# Nanobody designs against archaeal SRP19

The target is the signal recognition particle 19 kDa protein (SRP19) from Archaea.

Target sequence: MGHGDDMVIWLANIDAARSRSEGRKLAKGVSLKGPQLKELSKAAHNIGLQSQRESEKKYPKDRANTDAPLDGRITVTKKYSKSKTLKLLADEVRRLRKEKSDQ

Starting nanobody, numbered sequentially along the chain: EVQLVESGGGVVQPGGSLRLSCVASRIDYRLILIAWYRQTPGNQRDWLATITSDDTTNYADSVKGRFTVSRDNAKNTVYLQMNSLRPEDTALYYCRDPLRNYWGQGTLVTVSS

Here is the predicted structure of the unmutated complex.
Amino acid sequence: MGHGDDMVIWLANIDAARSRSEGRKLAKGVSLKGPQLKELSKAAHNIGLQSQRESEKKYPKDRANTDAPLDGRITVTKKYSKSKTLKLLADEVRRLRKEKSDQ
Amino acid sequence: EVQLVESGGGVVQPGGSLRLSCVASRIDYRLILIAWYRQTPGNQRDWLATITSDDTTNYADSVKGRFTVSRDNAKNTVYLQMNSLRPEDTALYYCRDPLRNYWGQGTLVTVSS
């Protein structure tokens, strides 16, 4: 159960409202507006990744800034590259959001 | 362009079983990450189950214990075994490759007495 089997995904990594210097690691056009840990966790499950939410964790670049939010992170099973994992998660979150808005 | 092709749908009585298959239209396309969905008229496609390259599986609560997803790598085929079928399982069933966002055409399952 070591860290070599897991990958850390920060909300900051996939947040369309962040610049890359603020932690975004996915292209803005395919990133999520207002991502939430609950929907990332569900998306990870739906694409076959085990996940654990860590809502109280602060993104490393934000730690010196006491005004920065506690965005949180999930750890997921490492099966793909970070960039591919981010895109898979974003695509599935969009599908889930569309499902809710259609009913 | 690759198409996923579902098969195995049909009409079955409540309590019955069906096994669906998902294959690719091209022999050089390996099924790696495959998810199953179903859709009733007027609704979005609901996620049911996923299988990864290492055969890790996840299920929606609504089908856990009744449906099983599996893979046969020699045949490059993913299966959805559906047991204890109920009328509310009546739907079009789709397989999807989330890595490439490819979908199949759907196979109809009708559960009725």

All structures and binding outcomes here come from computational prediction, not measurement.

## Contacts from the CDR loops

The first design changes Y to F at position 59 in CDR2 and R to N at position 100 in CDR3. The binder's Y59 makes a backbone hydrogen bond to target H45, while R100 has no lasting contact. Predicted affinity stays about level with the incumbent, the starting nanobody, so neither change is kept. F59 only grazes H45, N100 stays clear of the target, and binder L33 picks up target Y80.

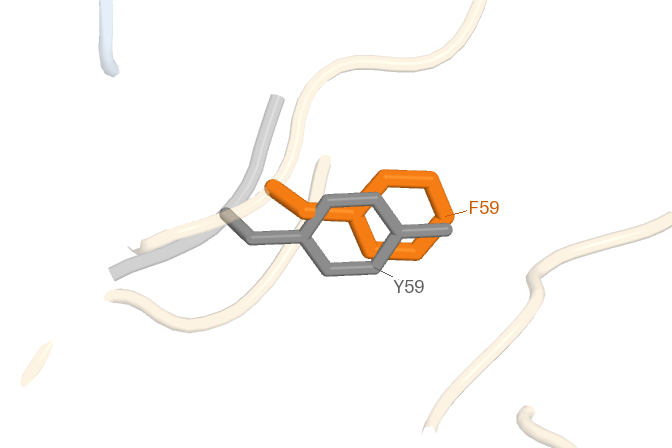
Y to F at position 59, with the old side chain gray and the new one orange; target residues, blue in these close-ups, are too distant to appear. Each close-up shows one of several predicted models, with close polar atoms joined by dashes; the text goes by what most predictions agree on, which may be fewer bonds.

Next come R to N at position 96 and L to W at position 99, both in CDR3. R96 forms a salt bridge with target E92 but lies near the like-charged R95, and L99 rests against target K84 and L88. This variant is predicted to be a far weaker binder than the incumbent. It has no reliable placement on the target, so either the lost salt bridge or the added bulk could be responsible.

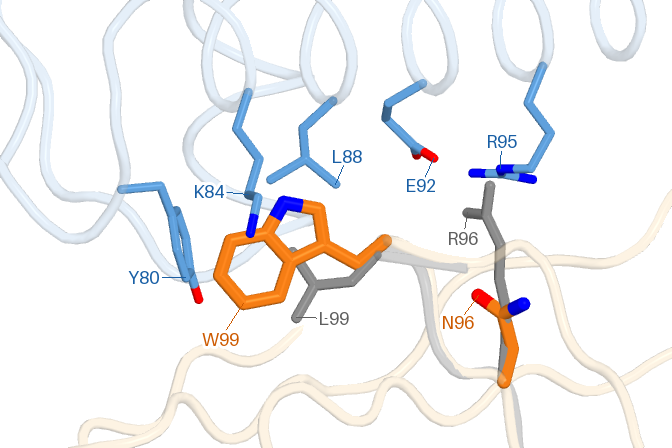
R to N at position 96 and L to W at position 99, laid onto the earlier pose beside target Y80, K84, L88, E92 and R95.

Another design changes L to W at position 33 in CDR1, where the leucine touches target L88, and T to W at position 52 in CDR2, where the threonine meets target G48 and K79. In prediction, it underperforms the incumbent by a wide margin. Its binding position is uncertain, and the large indole rings may simply not fit.

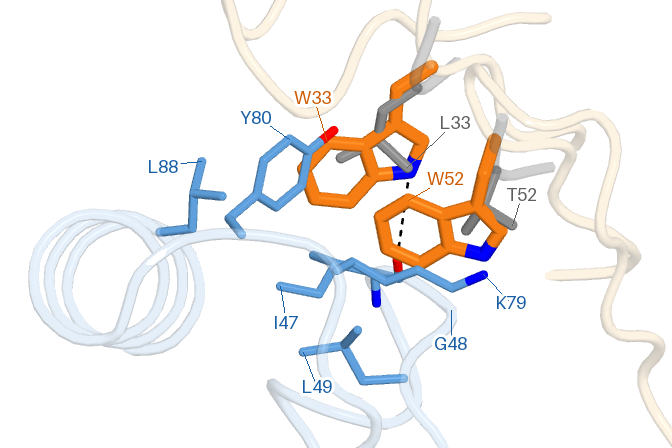
L to W at position 33 and T to W at position 52, with target I47, G48, K79, Y80 and L88.

D to Q at position 54 is paired with P to L at position 98. D54 forms a salt bridge with target K79, and P98 just brushes target L88. The predicted effect is weaker binding. No dependable pose emerges. Neutral glutamine cannot replace the ion pair, which is a plausible cause, though the changes are not separated.

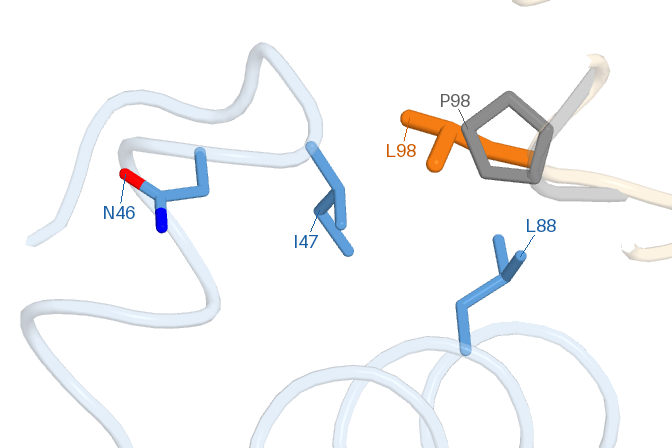
P to L at position 98, with target N46, I47 and L88.

Two conservative changes follow: T to S at position 52, next to target G48 and K79, and L to I at position 99, next to target K84 and L88. Predicted affinity falls far below the incumbent's, and the complex is poorly defined. Serine lacks a methyl group and isoleucine branches closer to the backbone, so side-chain shape may matter at one or both sites.

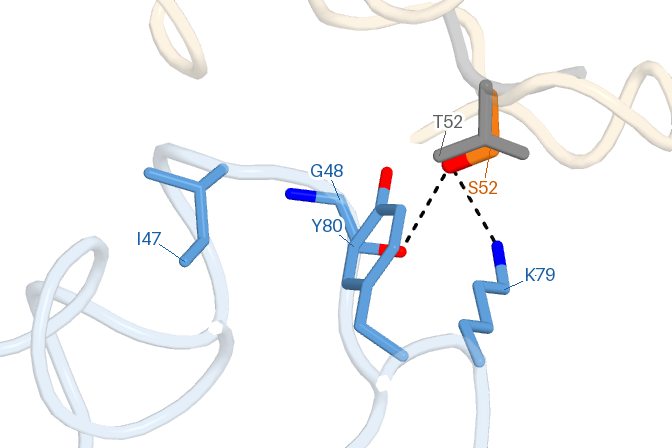
T to S at position 52, with target I47, G48, K79 and Y80.

## Around target L88 and H45

This design changes L to R at position 33 and Y to K at position 59, replacing the residues that touch target L88 and hydrogen bond to target H45. The variant is modelled as a much weaker binder than the incumbent and cannot be placed with confidence. A charged side chain at 33 probably suits the nonpolar L88 poorly, although K59 may also contribute.

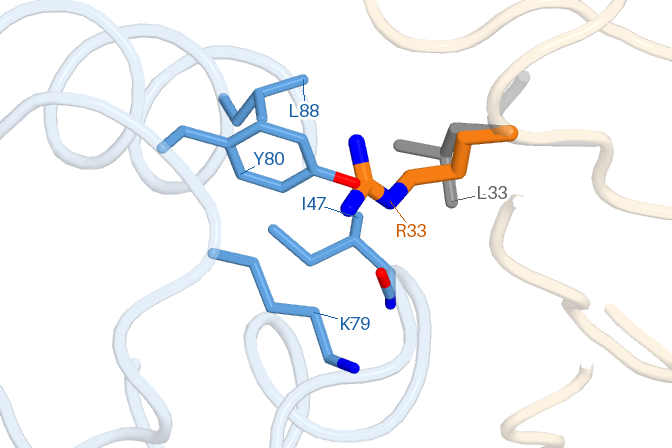
L to R at position 33, overlaid on the earlier pose with target I47, K79, Y80 and L88.

Three changes come together: L to I at position 33, R to V at position 96 and P to N at position 98. L33 contacts target L88, P98 skims it, and R96 pairs with target E92. The design is predicted to underperform the incumbent badly, and its pose is unresolved. Reshaped packing, a lost ion pair and a polar group near a nonpolar surface are all possible causes.

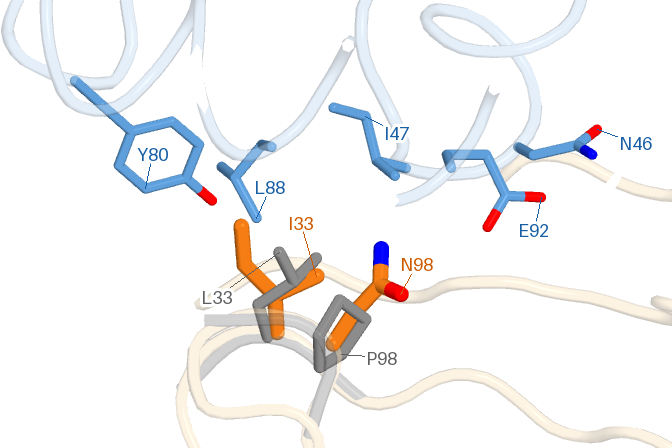
L to I at position 33 and P to N at position 98, laid onto the earlier pose near target N46, I47, Y80, L88 and E92.

The next design combines L to E at position 33, N to T at position 58 and Y to H at position 59. L33 meets target L88 and Y59 bonds to target H45. N58 hydrogen bonds to the H45 backbone and to target Q50, and lies against H45 and G48. Binding is expected to get much weaker. With no trustworthy pose, the suspects are a carboxylate beside L88 and a threonine too short to copy asparagine's bonds.

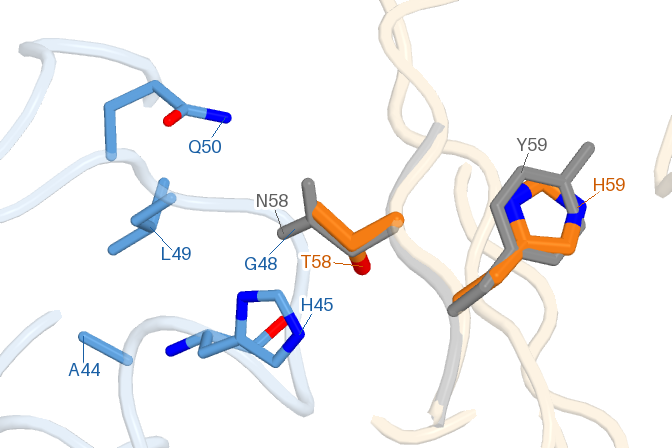
N to T at position 58 and Y to H at position 59, overlaid on the earlier pose with target H45, G48, L49 and Q50.

## The surface around target I47, K79 and Y80

In CDR3, a design changes P to L at position 98 and L to F at position 99. The proline makes only glancing contact with target L88, and the leucine touches target K84 and L88. Predicted affinity improves, and this design becomes the incumbent. L98 reaches target I47, F99 sits against Y80 and L88, and binder L33 gains Y80. The pair probably covers more of this hydrophobic patch. Since L98 helps or is tolerated here, suspicion for its earlier setback shifts toward Q54.

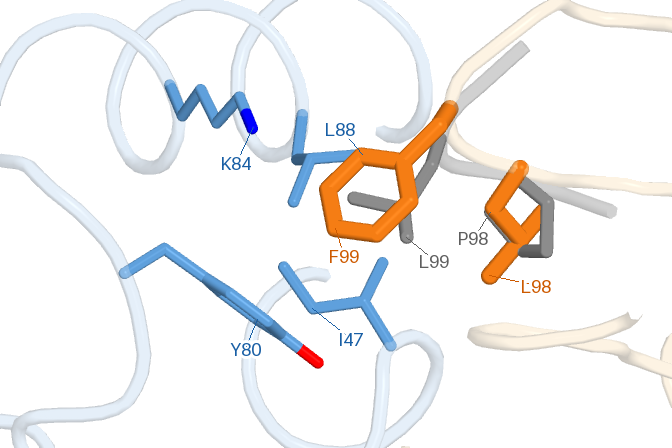
P to L at position 98 and L to F at position 99, with target I47, Y80, K84 and L88.

On that background, D to Q at position 54 is tried with N to L at position 58. D54 pairs with target K79, while N58 bonds to the target's H45 backbone and touches H45 and G48. The variant is computed to bind far more weakly than the incumbent, with no settled pose. Glutamine lacks the charge and leucine lacks the hydrogen-bonding amide, so CDR2 likely loses polar anchors.

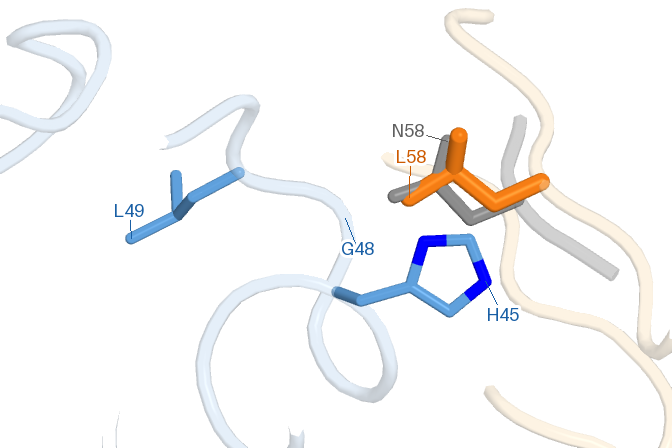
N to L at position 58, with target H45, G48 and L49.

Then come L to F at position 33 and L to Y at position 98. L33 now contacts target Y80 and L88, and L98 contacts target I47. In prediction, the binder falls well short of the incumbent and has no clear docking position. The patch may lack room for these rings alongside F99.

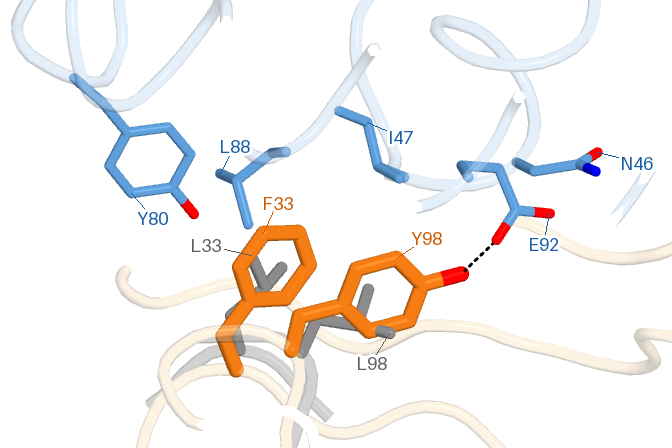
L to F at position 33 and L to Y at position 98, with target N46, I47, Y80, L88 and E92.

## The target helix from K84 to R95

This design changes R to K at position 30, Y to F at position 59 and R to L at position 96. R30 has no stable target contact, Y59 bonds through its backbone to target H45, and R96 sits between the attraction of target E92 and the repulsion of R95. The predicted effect is stronger binding, and all three changes pass into the new incumbent.

K30 stays off the target, F59 keeps the backbone bond, and L96 lies against R95. Framework Y37 gains hydrogen bonds to E92 and R95, and F99 adds target K84. Binder R45 loses its backbone bond to R95, and T52 its packing against K79. Leucine may remove the repulsion while offering nonpolar contact that asparagine and the shorter valine cannot, though its effect is not isolated.

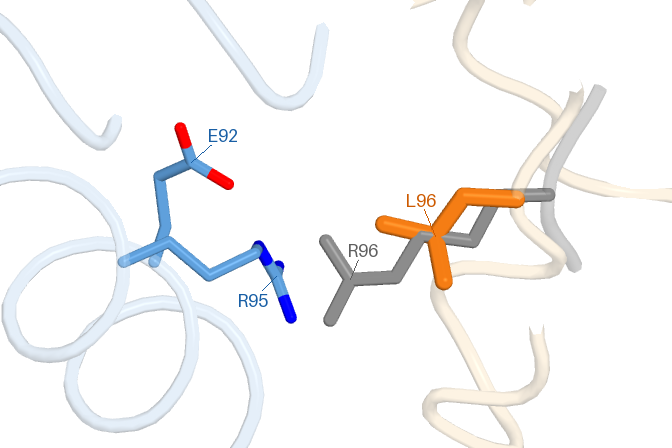
R to L at position 96, with target E92 and R95.

Next are D to S at position 54, the partner of target K79, and L to N at position 96, the neighbor of target R95. Predicted affinity drops sharply from the incumbent's, and the placement is unreliable. Serine cannot form the salt bridge, and asparagine at 96 offers neither leucine's nonpolar surface nor arginine's charge. Either could explain the loss.

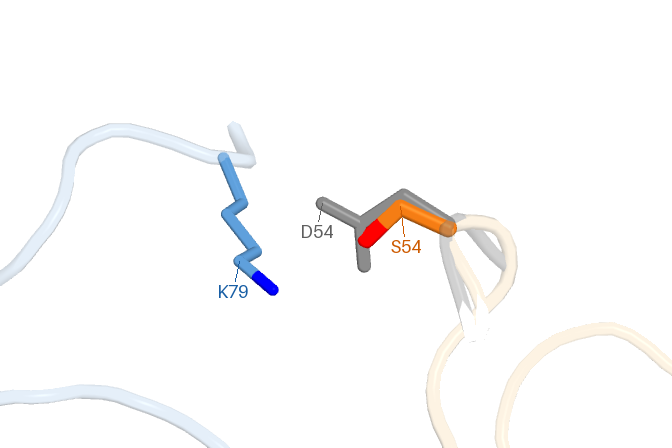
D to S at position 54, laid onto the earlier pose with target K79.

One design restores the starting CDR3: L to R at position 96, L to P at position 98 and F to L at position 99. The outgoing residues touch target R95, I47, and the Y80, K84 and L88 cluster, respectively. The variant is predicted to be a far weaker binder than the incumbent, and no convincing pose is found. K30 and F59 remain, so the gains appear to depend on the CDR3 changes as a group.

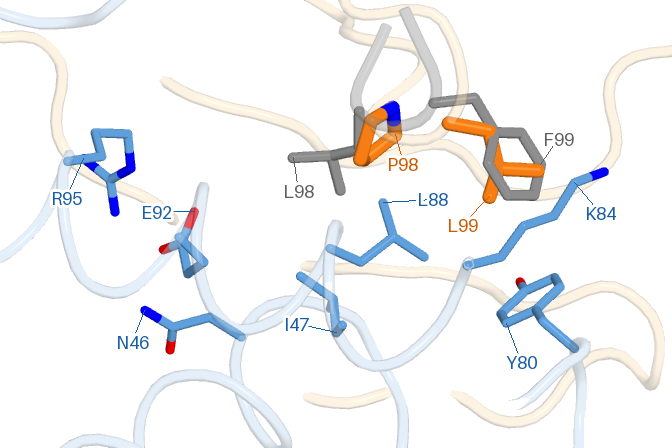
L to P at position 98 and F to L at position 99, with target N46, I47, Y80, K84, L88, E92 and R95.

A related design keeps L98 and changes F to Y at position 59, L to R at position 96 and F to L at position 99. F59 bonds to target H45, L96 touches target R95, and F99 meets target Y80, K84 and L88. It is modelled to underperform the incumbent heavily.

Y59 keeps the backbone bond, and T52 again leans on K79. R96 recovers its salt bridge to E92 but also its proximity to R95, and L99 misses Y80. Binder Y37 loses its bonds to E92 and R95, and binder N101 its bond to R95. The salt bridge seems poor compensation, and L98 is not enough by itself.

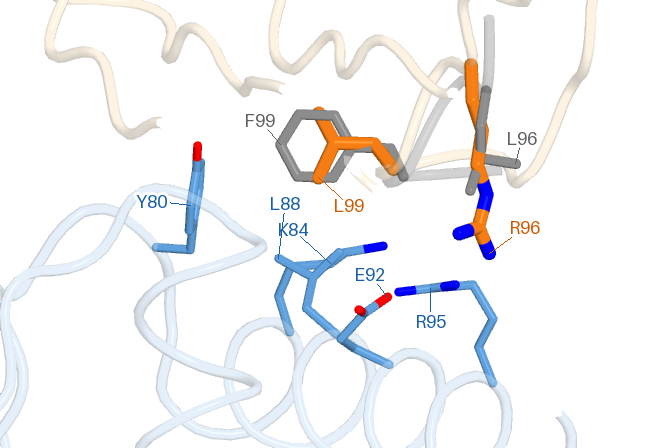
L to R at position 96 and F to L at position 99, with target Y80, K84, L88, E92 and R95.

Another design changes I to P at position 32 and F to W at position 99. I32 has no persistent target contact, and F99 lies against target Y80, K84 and L88. Binding is expected to get stronger, and both changes are kept.

W99 retains those contacts and adds a backbone hydrogen bond to K84, while T52 loses a hydrogen bond to K79. P32 stays away from the target. The larger ring may fill the patch better, or proline may stiffen CDR1. The earlier setback with W99 therefore probably reflects N96 or the different surrounding loop.

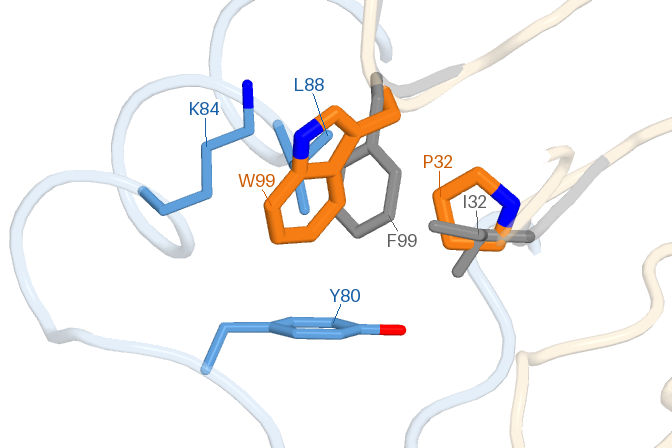
F to W at position 99, with target Y80, K84 and L88.

## The interface as a whole

This last incumbent is the best design overall, carrying K30, P32, F59, L96, L98 and W99. It is predicted to bind far better than the start, with moderate confidence in the modelled interface.

Final sequence: EVQLVESGGGVVQPGGSLRLSCVASRIDYKLPLIAWYRQTPGNQRDWLATITSDDTTNFADSVKGRFTVSRDNAKNTVYLQMNSLRPEDTALYYCLDLWRNYWGQGTLVTVSS

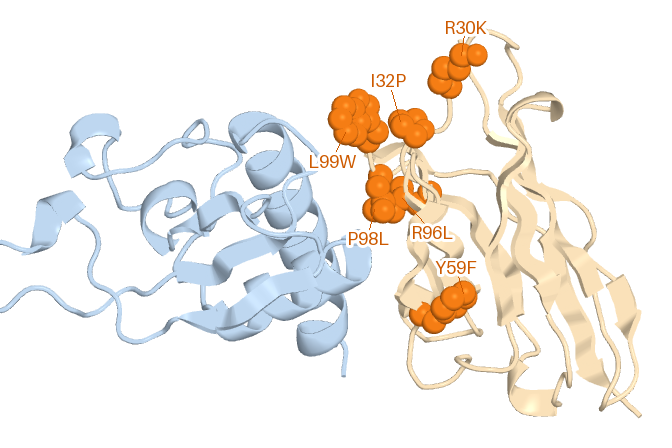
The final complex, with the target pale blue, the binder pale orange and side chains that differ from the start as orange spheres.

The predictions favor hydrophobic CDR3 side chains: leucine at 96 against target R95, leucine at 98 against I47, and an aromatic residue at 99 against Y80, K84 and L88. They also favor keeping binder L33 beside target L88, as every design replacing it fares much worse. Changes always come in groups, so these single-position preferences are inferences.

In CDR2, the predictions favor small polar residues: acidic D54 and T56 at target K79, T52 against G48 and K79, and N58 bonded to the H45 backbone. Position 59 bonds through its own backbone and accepts tyrosine or phenylalanine. Binder W47 and T50 bond to the target's N46 backbone, Y37 to E92, and N101 to R95, though none of these is varied. Binder D46 remains near the like-charged target E99, an untested liability.

The predictions argue against neutralizing position 54, replacing T52 or N58, putting charge or extra bulk at 33, and using asparagine at 96. Once the hydrophobic CDR3 is in place, they also disfavor arginine at 96, despite its salt bridge.